A tryptophan, paired with a second in the same loop, is the landmark of this site on the peptidase inhibitor family I36 protein from Actinomycetes. The binder is an antibody Fv. Every structure and effect on binding here is computed rather than measured.

Target: MPTAAASASECGGGLVCIFNEANFGGFLGSRGPGIGIMNVSRNANDKMSSWINNTGGHAAWYQHANGGGKCHTMTPFSNNNYVGWWSNDTLTSWRTNRGC

Starting Fv: VH: EVQLVQSGAEVKKPGESLKISCKGSGYTFTKYRIGWVRQMPGKGLEWMGIIDPGLSQTRYSPSFQGQVTISADKSISTAYLQWSSLKASDTAMYYCARPIKSRGHYNAFLYWGQGTLVTVSS VL: QSVLTQPPSVSGAPGQRVTISCTGSSSNIGAGNDVHWYQQLPGTAPKLLIYGDNKRPSGVPDRFSGSKSGTSASLAITGLQSEDEADYYCQSIDDSLDAMVFGGGTKLTVL

Predicted complex (target, then binder):
């Protein structure tokens, strides 16, 4: 079975990464720091279950497009192995230039 | 036209089992969640739980966890609410409801069934 | 002891503006969770009036509006009409309970 350590290595330093499955499975995409709010691609939309922030900056993800709805802060050098049932598969937009 | 049609009123005795239904039509049943809401006589709305029929995933209010079973049969576009042993305190109106959007966005119930009145008395 | 607290009743005269409050906490409205509002006329199923804090479904007149600030939300009804006499409920998600929660309800009386 894949481990958190193996999935974390897929998220290189200086990147914020999102994953389709809990415990960092199914890489969906990454961004470097300092990027404003952008909607995710169709292929990544409403799929995120876990994330890793390997940057020294805050990032955020949002339940709705264009920074709308519930905001979730991704603190520096942290991760979330499961975003919770109500938030699972709702990621629609995110940013890497600040938290909520 | 989206419709949720619930099974008819029930008169039961304490200790009996019951399964009530909510049939959805006019939309793709597996794309939307179905919630169950209780309203005791003269009281407010209480969320009981919700099912995602496409993923076969269910969540319960802490107040109803272990007290009821929520299920669905996607081949007939029907959700169910089920008790193994009814109590007099289960006397209430029970609504099924579908959110306005799929995938957990908003979880605001736009479409409601007509309600199923369950009366539990000796 | 609803998780979301609403006044038990409010009243207004025809043509007036009324507001109905929905007071939550940091684990629900204060966590940024959406607030939805329902109208329930006597003997009927609830009707979605406002979703996503301030959005109206098709067919809901613009004299109904919603807002949210901090840990509280508010439903405003302007141009009050006799058919607005109903029970009103707010709804959100509570992160601590991992559950959907309704307010206790507010009975609106049109004088």
């Amino acid at each position: 079975m894949p481990t958190a350590a193996a999935s974390a290595s897929e998220c290189g330093g200086g990147l914020v990464c999102i994953f389709n499955e809990a415990n960092f499975g199914g890489f969906l995409g990454s961004r470097g720091p300092g990027i404003g709010i952008m909607n995710v691609s169709r292929n990544a939309n409403d799929k995120m279950s876990s994330w890793i922030n390997n940057t020294g900056g805050h990032a955020a993800w949002y339940q709705h497009a264009n920074g709308g709805g519930k905001c979730h802060t991704m603190t520096p050098f942290s991760n979330n192995n499961y975003v919770g049932w109500w938030s699972n598969d709702t990621l629609t937009s995110w940013r890497t230039n600040r938290g909520c | 036209e989206v419709q949720l049609v619930q099974s008819g009123a029930e008169v039961k005795k304490p200790g009996e089992s019951l399964k009530i239904s909510c049939k959805g039509s006019g939309y793709t049943f597996t794309k939307y969640r179905i919630g169950w809401v209780r309203q005791m006589p003269g009281k407010g709305l209480e969320w009981m739980g919700i099912i995602d029929p496409g993923l076969s995933q269910t969540r319960y209010s802490p107040s109803f966890q272990g007290q009821v079973t929520i299920s669905a049969d996607k081949s007939i576009s029907t959700a169910y609410l089920q008790w193994s042993s009814l109590k007099a305190s289960d006397t209430a109106m029970y609504y099924c409801a579908r959110p306005i959007k799929s995938r957990g966005h908003y979880n605001a119930f736009l479409y409601w069934g007509q309600g199923t009145l369950v009366t539990v008395s000796s | 002891q609803s998780v979301l607290t609403q006044p038990p009743s409010v009243s207004g005269a025809p043509g007036q503006r009324v507001t109905i409050s929905c007071t939550g906490s940091s684990s629900n409205i204060g966590a940024g969770n959406d607030v939805h509002w329902y109208q329930q006329l006597p003997g009927t199923a609830p009707k979605l009036l406002i979703y996503g804090d301030n959005k109206r479904p098709s067919g809901v007149p613009d004299r109904f509006s919603g807002s949210k600030s901090g840990t509280s939300a508010s439903l405003a009804i302007t141009g009050l009409q006799s058919e607005d006499e109903a029970d009103y409920y707010c709804q959100s998600i509570d992160d601590s309970l991992d559950a959907m929660v309704f307010g206790g309800g507010t009975k609106l009386t049109v004088l």

H: and L: mark the binder's heavy and light chains, each numbered sequentially; target residues have no prefix. Each design is built on and compared with the reference, the best design so far, initially the starting Fv.

Are H:Gly104 to Ser, H:Asn107 to Ile and L:Ala99 to Met likely to hurt the interaction? No, it is predicted to stay about the same. H:Ser104 trades a hydrogen bond with Gln63 for one with the Asp89 backbone, perhaps an even exchange. H:Ile107 still lies against Trp86, while L:Met99 only grazes it.

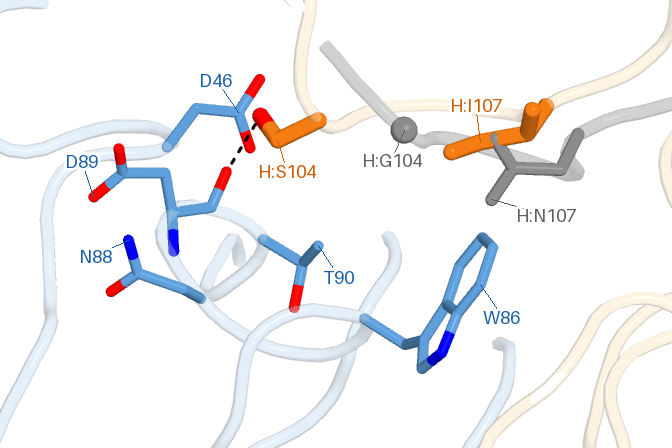
H:Gly104 to Ser and H:Asn107 to Ile near Trp86 and Asp89, with old side chains gray, new ones orange and target residues blue. Each close-up shows one of several predicted models, with close polar atoms joined by dashes; the description keeps to bonds found in a majority of the models.

Would swapping the reference for a design with H:Arg59 to Gly, L:Asp34 to Glu and L:Ile93 to Tyr improve binding? No, a setback is predicted, with no reliable pose. In the reference, H:Arg59 rests on Trp85 and L:Ile93 on Trp86, so stripping one side chain and enlarging the other may spoil the fit.

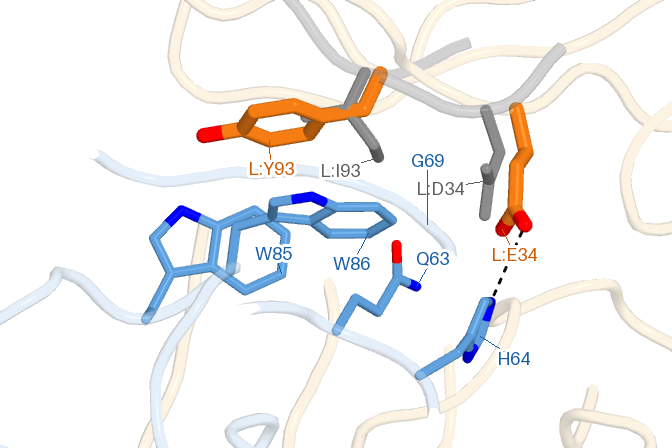
L:Asp34 to Glu and L:Ile93 to Tyr, with His64, Trp85 and Trp86.

What are H:Gln57 to Trp, L:Asn33 to Trp and L:Asp34 to Val likely to do to binding? They are expected to diminish it. The original residues hydrogen-bond to Trp85, Lys70 and His64, respectively. Hydrophobic replacements may forfeit those bonds, though the new arrangement is uncertain.

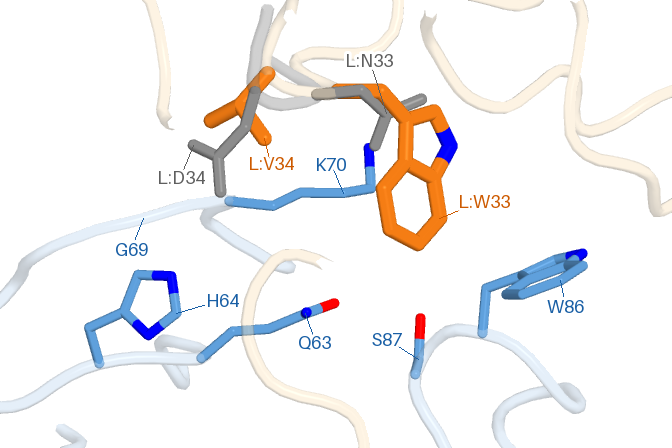
L:Asn33 to Trp and L:Asp34 to Val, with His64 and Lys70.

Could H:Arg103 to Asn, H:Asn107 to Ser and L:Ile93 to Leu hurt the interaction? No, little change is predicted. H:Asn103 replaces the Asp46 salt bridge with backbone hydrogen bonds to Asp46 and His64. H:His105 lets go of Asp46 and H:Ser107 leaves Trp86, which L:Leu93 still touches. Gains and losses seem to cancel.

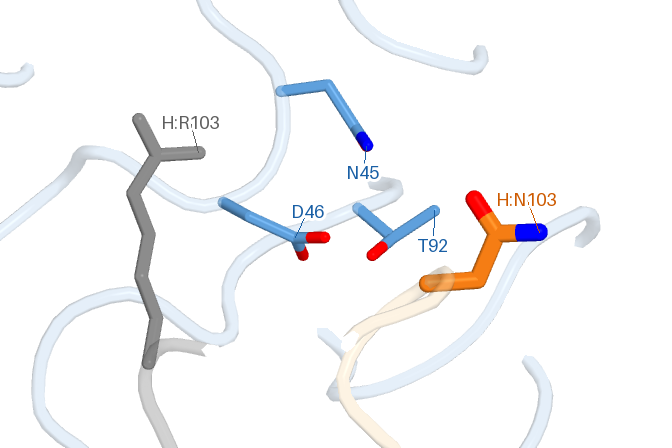
H:Arg103 to Asn near Asp46 and Thr92, with the old binder laid onto the new pose.

Would H:Ile50 to Tyr, L:Asp34 to Gln and L:Ala99 to Met improve on the reference? No, modelled binding is worse. No dependable structure shows why. Tyrosine might crowd Trp85 where isoleucine fits, and glutamine removes the negative charge beside His64.

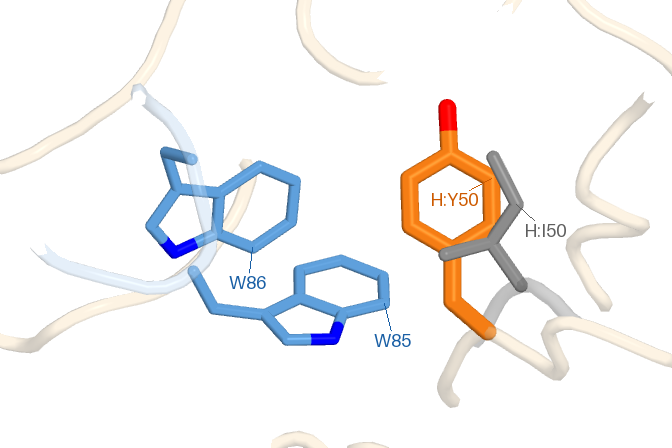
H:Ile50 to Tyr, with Trp85 and Trp86.

What should L:Gly32 to Val and L:Asp34 to Asn do to binding? They are predicted to weaken it, and the pose is unresolved. The glycine only brushes Gly69 and Lys70. Branched valine may strain its loop, or neutral asparagine may suit His64 less than an acid does.

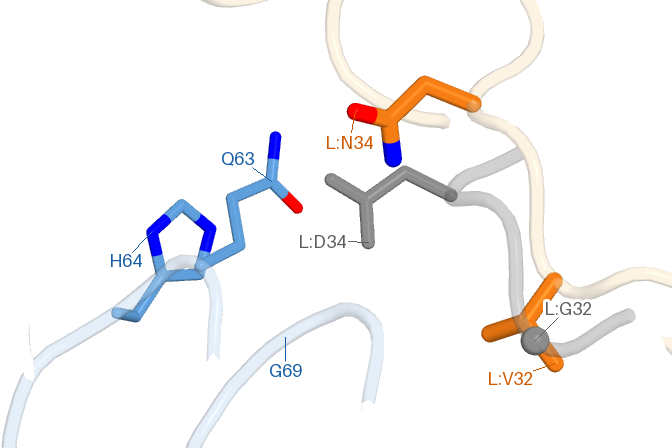
L:Asp34 to Asn and L:Gly32 to Val, with His64 and Gly69.

Are H:Gln57 to Thr, L:Asp34 to Thr and L:Met100 to Tyr likely to hurt? Yes, predicted binding is far worse. The complex cannot be placed reliably, but the edits may disturb contacts with Trp85, His64 and Trp86 all at once.

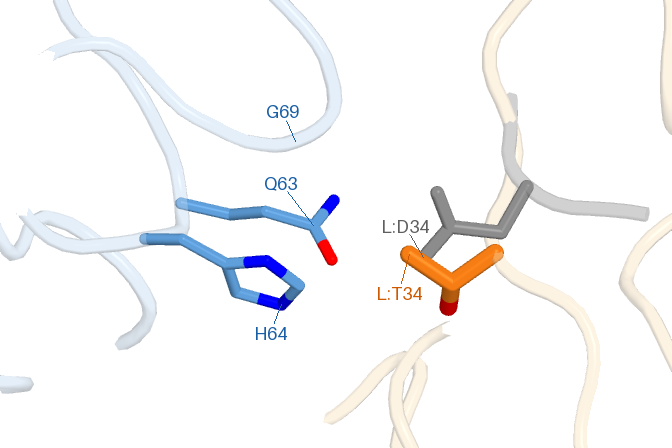
L:Asp34 to Thr, with Gln63, His64 and Gly69.

Would a design with H:Tyr106 to Phe and L:Asn33 to Gln beat the reference? No, the computed change is lateral. H:Phe106 still leans on His64, suggesting the hydroxyl matters little in this pose. L:Gln33 stays against Lys70 but loses the hydrogen bond.

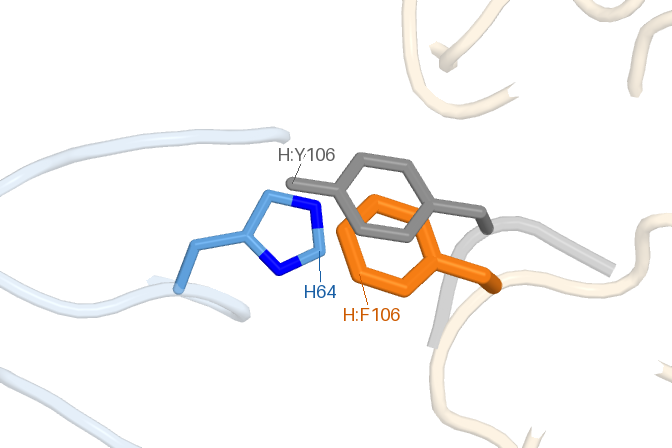
H:Tyr106 to Phe, with His64.

What are H:Arg59 to Val, H:Gly104 to Asn and L:Gly32 to Gln likely to do? Next to nothing, by the prediction. H:Val59 keeps touching Trp85, H:Asn104 leaves Gln63 for both tryptophans, and L:Gln32 reaches Lys70 and the Cys71 backbone. The contacts don't explain why nothing is gained.

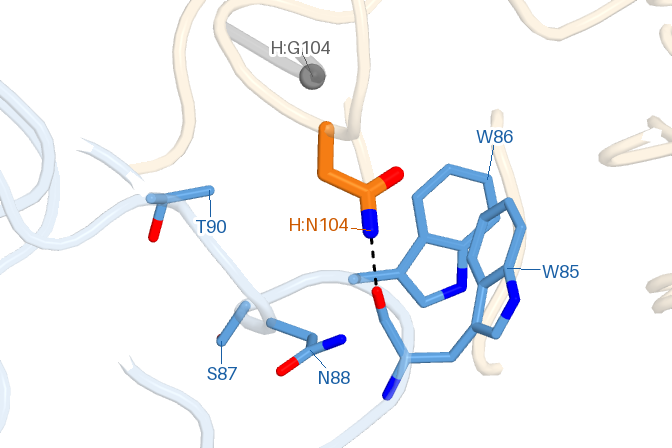
H:Gly104 to Asn, with Trp85 and Trp86.

Might H:Arg103 to Gly, H:His105 to Tyr and H:Tyr106 to Val hurt the interaction? No, it is expected to hold roughly steady. The Asp46 salt bridge disappears and H:Val106 loses His64. H:Tyr105 gives up histidine's contacts with Asp46, Gln63 and Thr90 but rests on and hydrogen-bonds to His64, which may compensate.

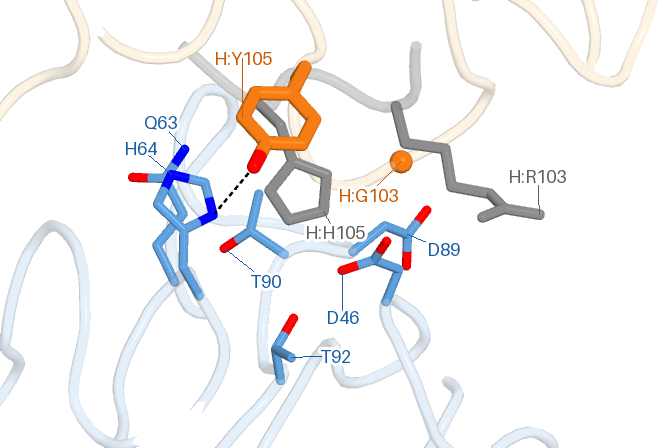
H:His105 to Tyr and H:Arg103 to Gly, with Asp46, His64 and Thr90.

Would L:Gly32 to Trp and L:Asp34 to Glu improve on the reference? Yes, an improvement is predicted, and this design becomes the reference. L:Trp32 spreads its broad ring over Lys70, Cys71 and Cys100, where glycine offers almost nothing. L:Glu34 keeps the charge and the His64 hydrogen bond while reaching Gly69. Either edit may contribute, though glutamate also appears in an earlier setback with different partners.

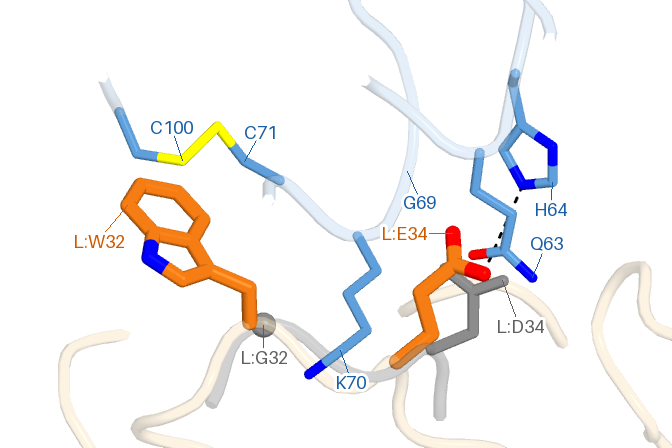
L:Gly32 to Trp and L:Asp34 to Glu, with His64, Lys70, Cys71 and Cys100.

What should H:Arg33 to Phe, L:Trp32 to Gln and L:Ile93 to Tyr do to binding? They are expected to diminish it sharply. Without a trustworthy structure, possible causes are losing the arginine on Trp85, losing the ring over the cysteines, or crowding Trp86.

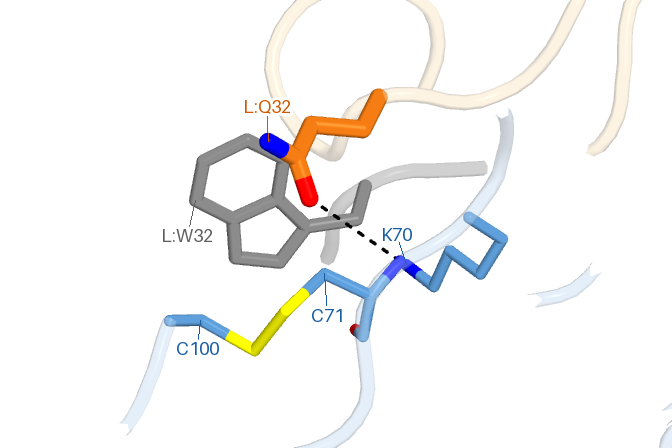
L:Trp32 to Gln, with Lys70, Cys71 and Cys100.

Are H:Ile100 to Met, H:His105 to Tyr and H:Ala108 to Leu likely to hurt? No, they are predicted to help, and all three join the reference. H:Tyr105 exchanges histidine's hydrogen bonds for simple packing against His64. Nearby, H:Tyr106 leaves His64 and bonds to the Trp85 backbone, while H:Arg103 and H:Gly104 engage Asp89. H:Met100 and H:Leu108, like their predecessors, make no lasting target contact but might help reshape the loop.

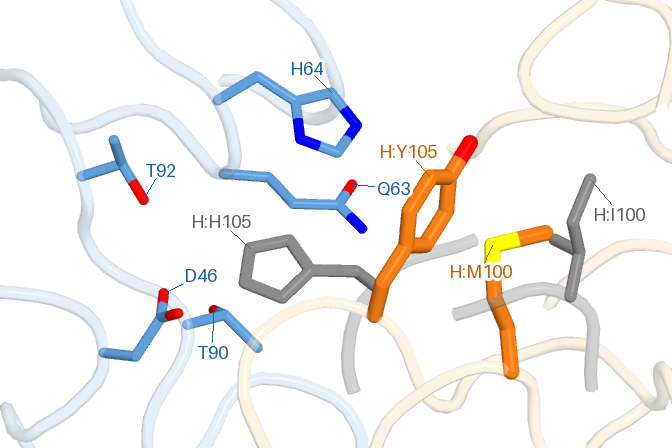
H:His105 to Tyr and H:Ile100 to Met, with Asp46, Gln63 and His64.

Would swapping in H:Arg103 to Thr and H:Tyr106 to Ser improve binding? No, the prediction is a setback. H:Thr103 trades Asp89 for Asp46. Small H:Ser106 loses tyrosine's packing against Trp86 and Thr90 and its bonds to the Trp85 and Asn88 backbones, plausibly the greater cost.

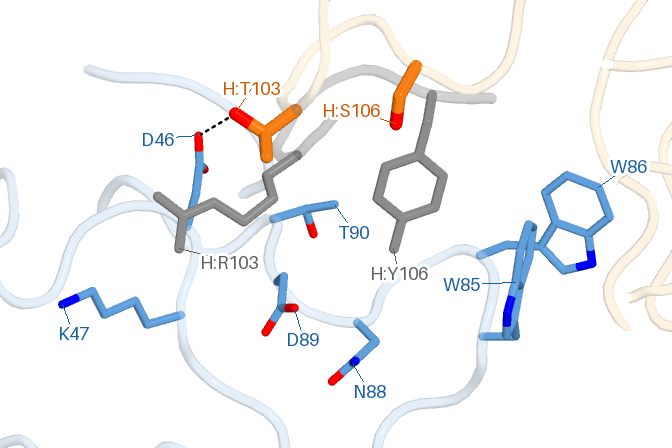
H:Tyr106 to Ser and H:Arg103 to Thr, with Asp46, Trp85, Trp86 and Asn88.

What are H:Arg33 to Tyr and H:Arg59 to Lys likely to do? Computed binding falls. Both replacements still lie against Trp85, but the hydrogen bond from H:Arg33 to its backbone is gone, suggesting that packing alone is no substitute.

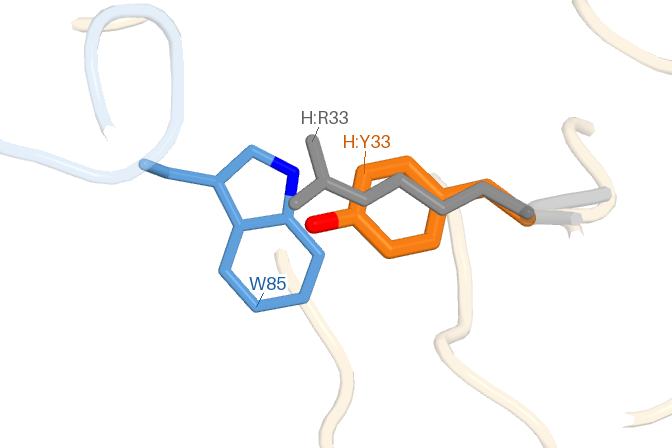
H:Arg33 to Tyr, with Trp85.

Could H:Arg33 to Met, H:Gly104 to Ser and H:Tyr106 to Ile hurt the interaction? Yes, a large loss is predicted. H:Met33 and H:Ile106 lack side-chain donors for the Trp85 backbone, and H:Ser104 gains a bond to Asp46 but drops the one to Asp89. Losing these backbone bonds together may explain the decline.

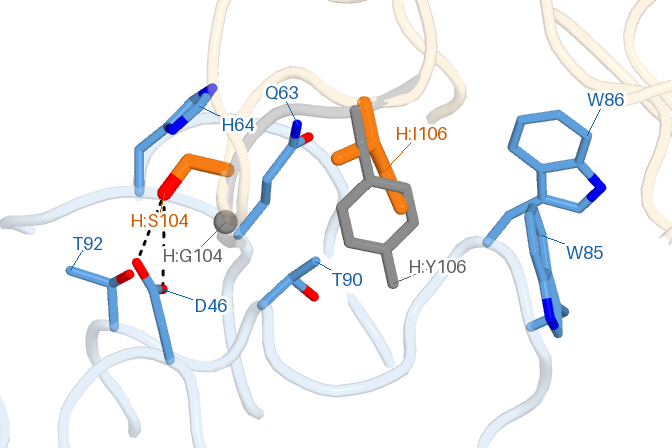
H:Tyr106 to Ile and H:Gly104 to Ser, with Asp46, Gln63, Trp85 and Trp86.

The best design combines L:Gly32 to Trp, L:Asp34 to Glu, H:Ile100 to Met, H:His105 to Tyr and H:Ala108 to Leu. It is predicted to bind far better than the start, with moderate confidence in its interface.

Final Fv: VH: EVQLVQSGAEVKKPGESLKISCKGSGYTFTKYRIGWVRQMPGKGLEWMGIIDPGLSQTRYSPSFQGQVTISADKSISTAYLQWSSLKASDTAMYYCARPMKSRGYYNLFLYWGQGTLVTVSS VL: QSVLTQPPSVSGAPGQRVTISCTGSSSNIGAWNEVHWYQQLPGTAPKLLIYGDNKRPSGVPDRFSGSKSGTSASLAITGLQSEDEADYYCQSIDDSLDAMVFGGGTKLTVL

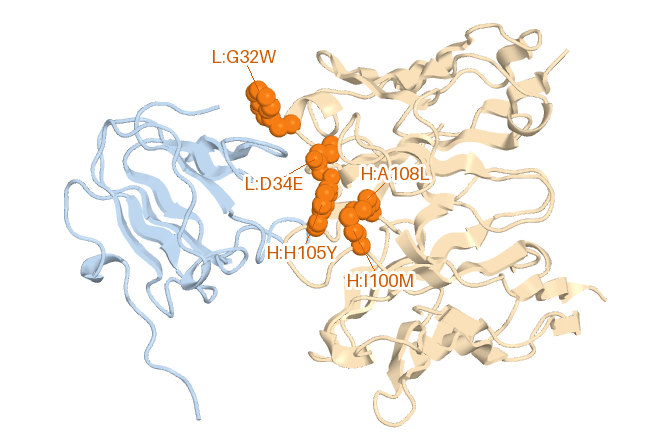
The final complex, with the target pale blue, the binder pale orange and changed side chains as orange spheres.

The predictions favor a binder that surrounds Trp85 and Trp86. H:Trp47, H:Ile50, L:Ile93 and L:Met100 supply hydrophobic packing, while H:Arg33 and H:Tyr106 both pack and donate hydrogen bonds to the target backbone. Beside His64, they favor an acid at L:34 and a ring at H:105. Lys70 pairs with acidic L:Asp95, and a large aromatic at L:32 covers it and the nearby cysteines.

They disfavor neutral residues at L:34, tyrosine at H:50, L:93 or L:100, replacing H:Arg33, and shrinking H:Tyr106 once it reaches the tryptophan loop. Because every design combines edits, each of these preferences remains an inference.